Designing a nanobody against a bacterial MmcQ-like protein

The target is an MmcQ-like protein from bacteria, with the sequence: MTKRQLINYCLEHYDCILDYPFDEVTAVMKLTANQKMFALIAERNESVYINLKCNPDEALILRDQFGCITEGYHMNKKHWNTVIQDGDVPFELVQTMMDNSYDLVKPKMKK

The binder is a nanobody, and its starting sequence is: EVQLVESGGGLVQAGGSLRLSCVASGITLSGGGLAWYRQPPGNERDWVATIEDGDTDYADSVKGRFTVSRDNAKNTLYLQMNSLEPEDTATYYCWDFDRTIWGQGTLVTVSS

In silico complex, binder last:
């Protein structure tokens, strides 16, 4: 998927806003509720990538299984993964990773 | 109302040390991810170090020389820079992942 397609997907499926806090081209998706980043979408080496928060144990498993999933680029490497959109990763996996990142970042509700 | 203010930059000779501070106001630093970035003259902003929940991580170019830490009681992020090299010359910025905001930067100049 392209950078624009990923941004649009996030805006359609999550209660979030788009921001550019680093530069004019690095997109950051932030939850409306708490203004926290759950996705960073940019380009590197002519490829689109998305940084997503992940459970540290699951992050290690995903990196081992998929060559397009690496340690968080310029992020905390324990808690963030980078998913390169120029690989064999199924979009359904990317959707699951986005859902998980959003859930990890959203405010915790007290029952 | 949320503010990050860096300090501690200056001119230092190669091999020297500096300690940078980033003081936060309007937020509590507990639990949030914080980072240092630097922008060398005429170049892009580069990642230096991150701290989140006590876990630290460093760019390869600074491992073993720089240490990131935090003091929650003072609401302050630190970067201890040892064995400084001319290539470390840059404006250093702190970054708050929770608020997606930068500090104003503090200039470090390392002379040969």
């Amino acid at each position: 998927m392209t950078k624009r397609q990923l941004i649009n997907y996030c805006l359609e499926h999550y209660d979030c806003i788009l921001d550019y806090p680093f530069d004019e081209v690095t997109a950051v998706m932030k939850l409306t509720a708490n203004q926290k980043m759950f996705a960073l979408i940019a380009e590197r080496n002519e490829s689109v990538y998305i940084n997503l928060k992940c459970n540290p144990d699951e992050a290690l498993i995903l990196r081992d299984q998929f060559g397009c999933i690496t340690e968080g680029y310029h992020m905390n490497k324990k808690h963030w993964n980078t998913v390169i959109q120029d690989g064999d990763v199924p979009f359904e996996l990317v959707q699951t990773m986005m859902d998980n990142s959003y859930d990890l970042v959203k405010p915790k509700m007290k029952k | 109302e949320v503010q990050l203010v860096e300090s501690g930059g200056g001119l230092v000779q190669a091999g020297g040390s500096l300690r940078l501070s980033c003081v936060a106001s309007g937020i509590t630093l507990s639990g949030g991810g914080l980072a240092w970035y630097r922008q060398p003259p005429g170049n892009e902003r580069d990642w230096v170090a991150t701290i989140e929940d006590g876990d630290t991580d460093y760019a390869d170019s600074v491992k073993g020389r720089f240490t990131v830490s935090r003091d929650n009681a003072k609401n302050t992020l630190y970067l201890q820079m040892n064995s400084l090299e001319p290539e470390d010359t840059a404006t250093y910025y702190c970054w708050d992942f929770d608020r997606t905001i930068w500090g104003q930067g503090t200039l470090v100049t390392v002379s040969s």

The target's site is mostly loops, carrying P21 to D23, Q35 to M37, and H74 to H79, with V28, K30, L40 and W80 on strands. All structures and effects described here come from computation, not from experiment. Each design is built on and compared with the current lead, the best design so far.

We begin with D55N and D57E in the binder's CDR2. D55 forms a salt bridge with target K78, and D57 lies against target K77. If these replacements are made, the target is predicted to find the binder a looser partner. No reliable pose emerges. Losing the charge opposite K78 may contribute, though the two effects cannot be separated.

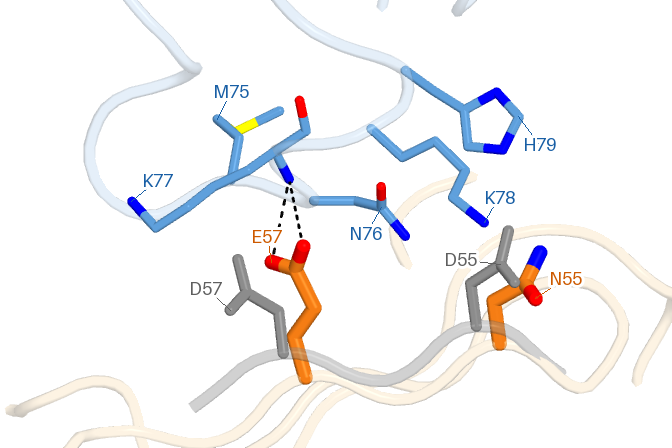
D55N and D57E near target N76, K77 and K78, with old side chains gray, new ones orange and target residues blue. Throughout, dashed lines are the polar contacts of just the one model drawn; a bond that most other predictions lack is treated as absent in the text.

W95P replaces a CDR3 tryptophan that rests on target P21 and F22. Its predicted binding is probably indistinguishable from that of the current lead, which stays. Proline makes no lasting contact and the binder shifts, gaining hydrogen bonds to target H74 and M37 while losing one to P21 and the K78 salt bridge. These changes may roughly cancel.

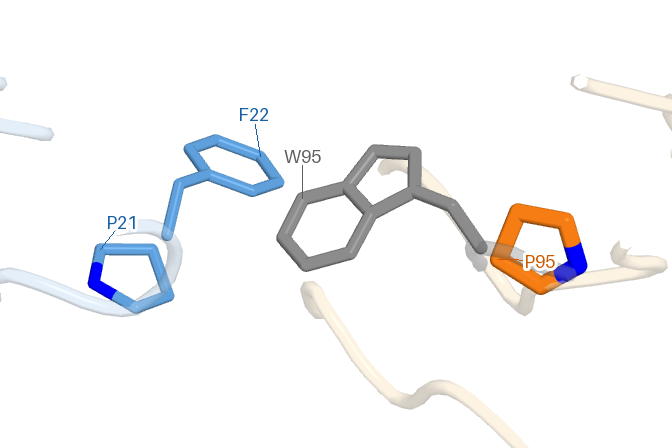
W95P beside target P21 and F22.

Next come T50S, E52N and D57A. T50 touches target N76, E52 pairs with target K53 and touches N76 and H79, and D57 meets target K77. When these replacements enter the current lead, predicted binding declines. The pose is uncertain, perhaps because two acids are removed from a surface facing lysines.

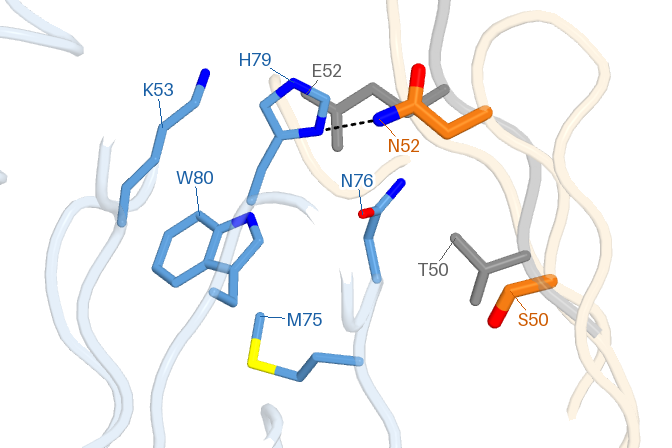
E52N and T50S near target K53, N76 and H79.

T50S, E52I and D57Y alter the same contacts with target K53, N76, K77 and H79. The computed verdict is reduced binding. Again there is no dependable pose, suggesting that these more hydrophobic side chains do not make up for the acids.

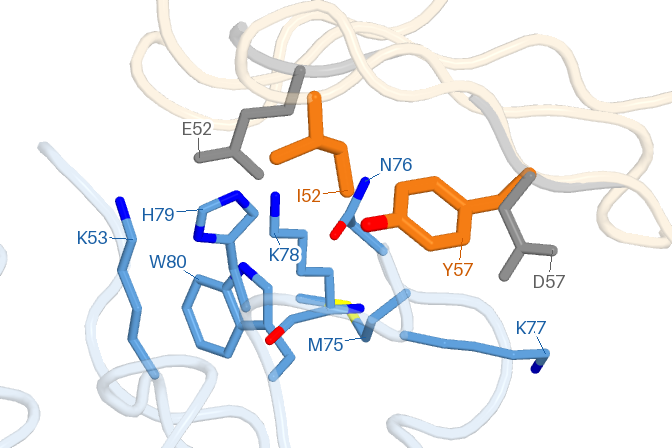
E52I and D57Y, laid onto the earlier pose, near target K53, N76 and K77.

W95I returns to the tryptophan on target P21 and F22. For this binder, it is predicted to help binding greatly, and the design becomes the current lead. Isoleucine keeps only the F22 contact, but binder F97 now reaches F22 too, T50 meets target M75, and D57 hydrogen-bonds to target N76. A smaller hydrophobic side chain may let this version of the binder settle closer.

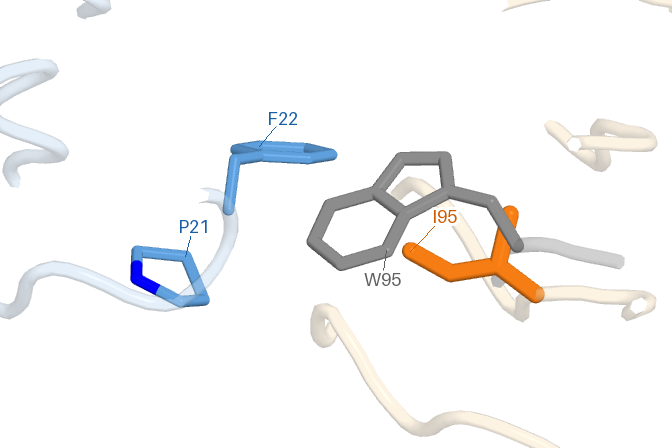
W95I beside target P21 and F22.

Now consider T56F and R99N. T56 only grazes target N76, while R99 makes a backbone hydrogen bond to target K30 and lies against the like-charged K36. With these replacements, the target is expected to find the binder a looser partner. F56 still only grazes, N99 loses steady contact, and binder D98 loses its backbone bond to target M37. Those losses may outweigh any relief from charge repulsion.

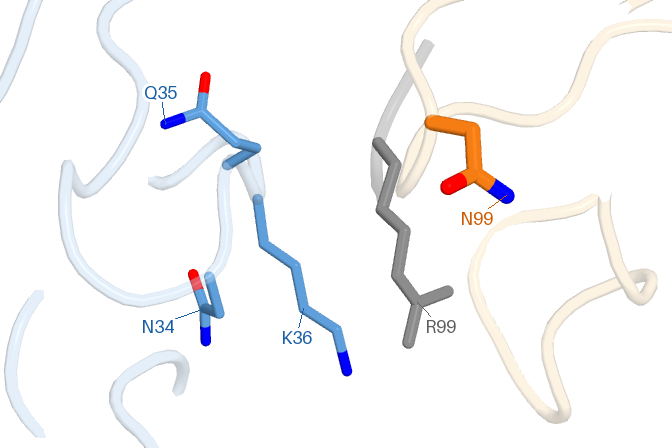
R99N near target N34, Q35 and K36.

G33M, F97W and T100L come together. G33, in CDR1, has no regular partner; F97 sits against target F22, M37 and M75; T100 touches target P21 and F22 and hydrogen-bonds to K30. The prediction flags this design as probably far looser than the current lead. With no trustworthy pose, the contacts cannot say why.

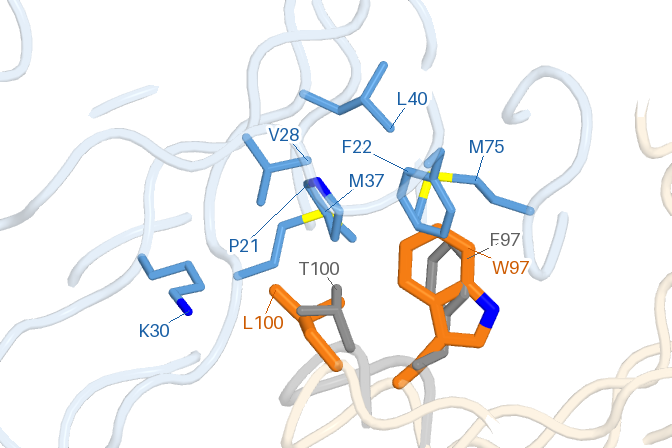
T100L and F97W near target F22, K30, M37 and M75.

F97W and T100L alone change the same contacts around target F22, K30 and M37. When this pair enters the current lead, modelled binding declines sharply. The pose is again unresolved, so the loss does not require M33. The larger side chains may fit poorly in this version of the interface.

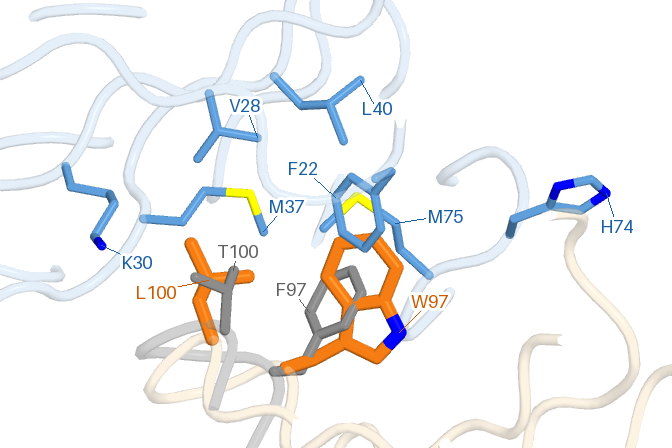
T100L and F97W near target V28, K30, M37 and L40.

Another design combines G33M, T50L and T100L. G33 is out of contact, T50 lies on target M75 and N76, and T100 hydrogen-bonds to target K30. The computed verdict is improved binding, and all three are carried forward. M33 covers target M75 and N76, L50 touches M75, and L100 stays against target P21, F22 and K30 without the hydrogen bond. Binder E52 gives up target K53, H79 and W80 and joins D55 in hydrogen-bonding to N76, while binder D57 forms a salt bridge with K77. Better burial of M75 is a plausible reason, though no replacement is isolated.

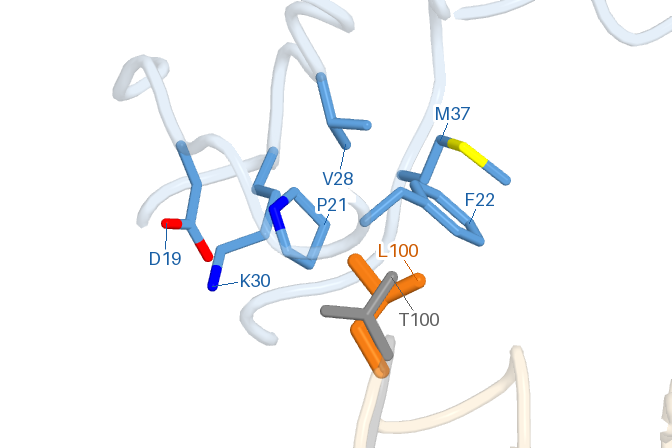
T100L near target P21, F22 and K30.

G54E and I95W change a glycine without steady contact and the isoleucine on target F22. For this binder, the pair helps predicted binding and gives the new current lead. E54 finds no stable partner, while W95 covers target P21 and F22 as binder L100 leaves them. Since isoleucine earlier outdid tryptophan, either the preference depends on the neighbors or the added negative charge helps from a distance.

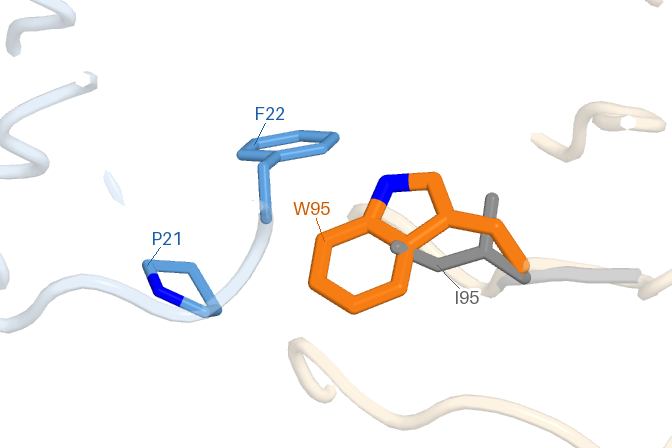
I95W beside target P21 and F22.

D53E lengthens a CDR2 acid that has no persistent target contact. If it is engineered in, the target is predicted to find the binder a looser partner. E53 has no such contact either, so the contacts leave this result unexplained.

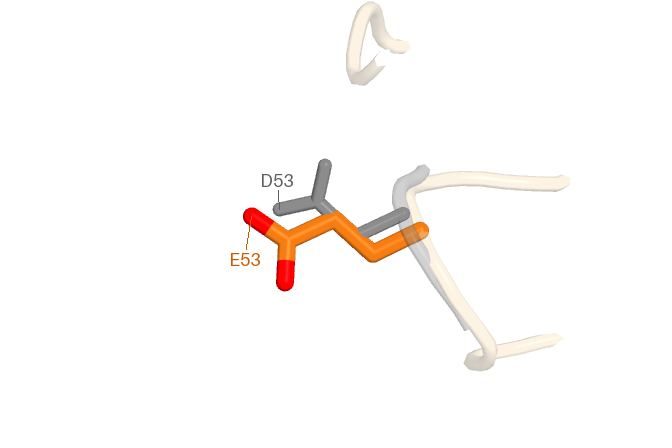
D53E, with no target residue close enough to be drawn.

Take M33I with D55F. M33 now touches target M75, N76 and W80, while D55 hydrogen-bonds to N76 and pairs with target K78. The model flags this design as probably much looser than the current lead. No clear pose results. Phenylalanine can make neither polar interaction, and isoleucine may lack methionine's reach.

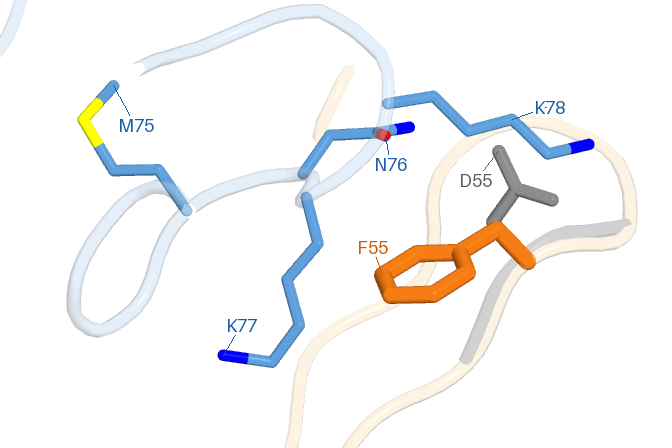
D55F, laid onto the earlier pose, near target N76 and K78.

M33V, D55Y and D98E change those same contacts, plus an acid that brushes target Q35 and K36. When they are introduced, expected binding falls steeply. The binder cannot be placed reliably; a shorter residue 33 and an uncharged residue 55 are again possible causes.

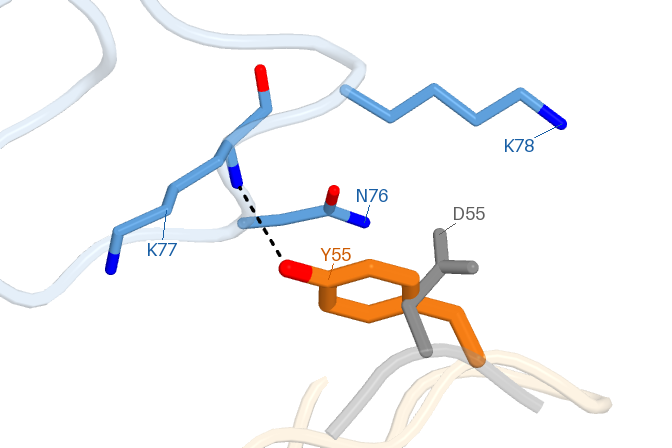
D55Y near target N76, K77 and K78.

In CDR3, W95Y and L100F replace the tryptophan on target P21 and F22 and the leucine on target K30 and M37. The predicted verdict is greatly reduced binding. Without a settled pose, we can only guess that tyrosine covers less surface or that phenylalanine crowds its neighbors.

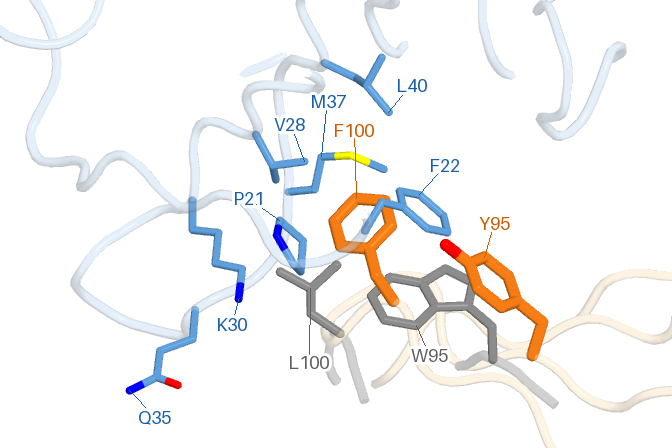
L100F and W95Y near target P21, F22, K30 and M37.

M33W and F97L alter residues that both touch target M75, with M33 also on N76 and W80, and F97 on F22 and M37. For this binder, the pair is predicted to hinder binding severely. No convincing pose appears. Added bulk at 33 may clash, or leucine at 97 may leave a gap.

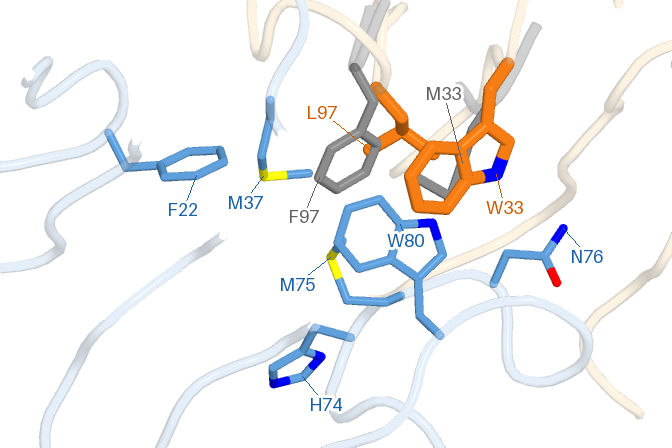
M33W and F97L near target F22, M37, M75 and W80.

F97I and L100S replace the ring on target F22, M37 and M75 and the leucine on target K30 and M37. If both are made, the target is expected to find the binder a far looser partner. The pose is undetermined, but shrinking both side chains plausibly uncovers the hydrophobic surface around M37.

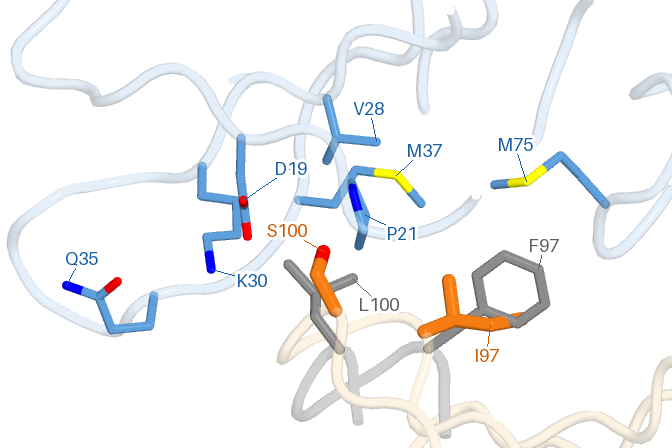
L100S and F97I near target K30, M37 and M75.

D98G and L100V change the acid skimming target Q35 and K36 and the leucine on target K30 and M37. The prediction flags them as probably far looser than the current lead. There is no firm pose to inspect. Glycine may make CDR3 too flexible, and valine may not reach as far as leucine.

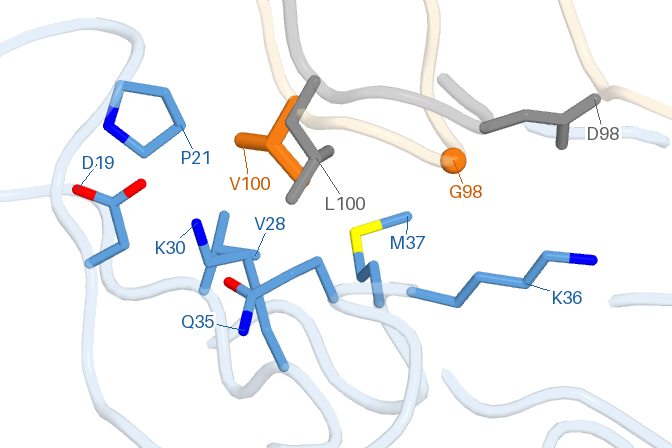
L100V and D98G near target K30, Q35, K36 and M37.

G32D and F97W change a CDR1 glycine with no steady partner and the ring on target F22, M37 and M75. When they are introduced, predicted binding improves, and the design becomes the current lead. D32 makes no lasting contact. W97 keeps the old contacts and reaches target L40, while binder D98 gains a salt bridge to target K36 and binder W102 a hydrogen bond to the F22 backbone. The larger ring may fill the hydrophobic patch better, though D32 could contribute. Both earlier designs with F97W fared badly, so any benefit seems to depend on the surrounding residues, which now include L50 and W95.

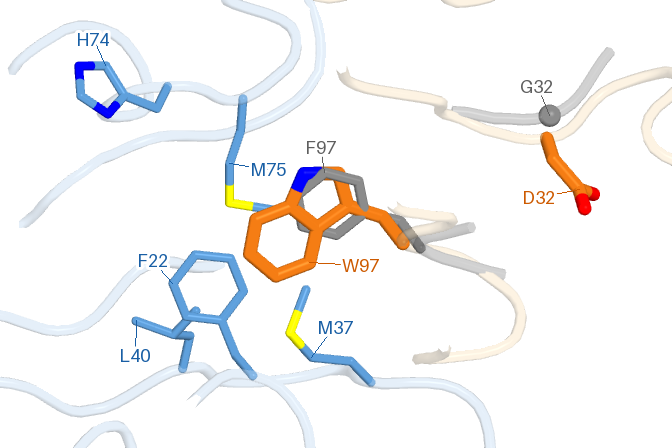
F97W and G32D, shown with target F22, M37, L40 and M75.

Consider E52T, D55W and W95L. E52 and D55 hydrogen-bond to target N76, D55 pairs with target K78, and W95 covers target P21 and F22. The computed verdict is much reduced binding. No secure pose is found, possibly because polar anchors and hydrophobic cover are reduced together.

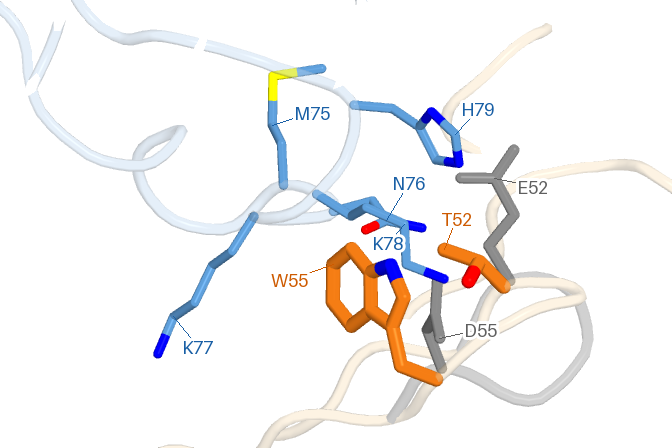
D55W and E52T, laid onto the earlier pose, near target N76, K77 and K78.

The best design overall carries G32D, G33M, T50L, G54E, F97W and T100L, with W95 restored. Its interface is modelled with confidence, and it is predicted to bind far better than the start. Its sequence is: EVQLVESGGGLVQAGGSLRLSCVASGITLSGDMLAWYRQPPGNERDWVALIEDEDTDYADSVKGRFTVSRDNAKNTLYLQMNSLEPEDTATYYCWDWDRLIWGQGTLVTVSS

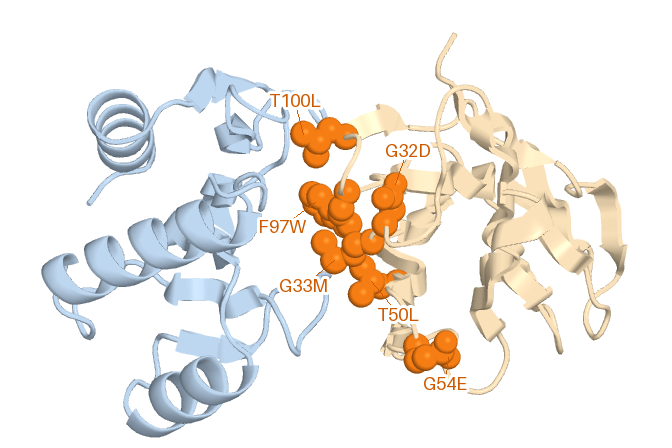
The whole final complex, with the target pale blue, the binder pale orange and side chains that differ from the start as orange spheres.

The predictions favor a binder that covers the target's hydrophobic surface and meets its lysines with acids. In CDR3, that means a large hydrophobic residue at 95 against target F22, an aromatic ring at 97 among target F22, M37 and M75, and leucine at 100 beside target V28 and K30. Binder M33 and L50 cover target M75, while framework Y37, W47 and W102 lie against target F22 or H74. On the polar side, binder E52 and D55 hydrogen-bond to target N76, and D55, D57 and D98 pair with target K78, K77 and K36, respectively.

The predictions disfavor designs that strip the CDR2 acids, make 97 aliphatic, shrink L100, or replace M33 or R99, although each of these warnings comes from combined replacements. The preferred size at 95 and 97 appears to depend on the rest of the interface, so these positions are best judged together with their neighbors.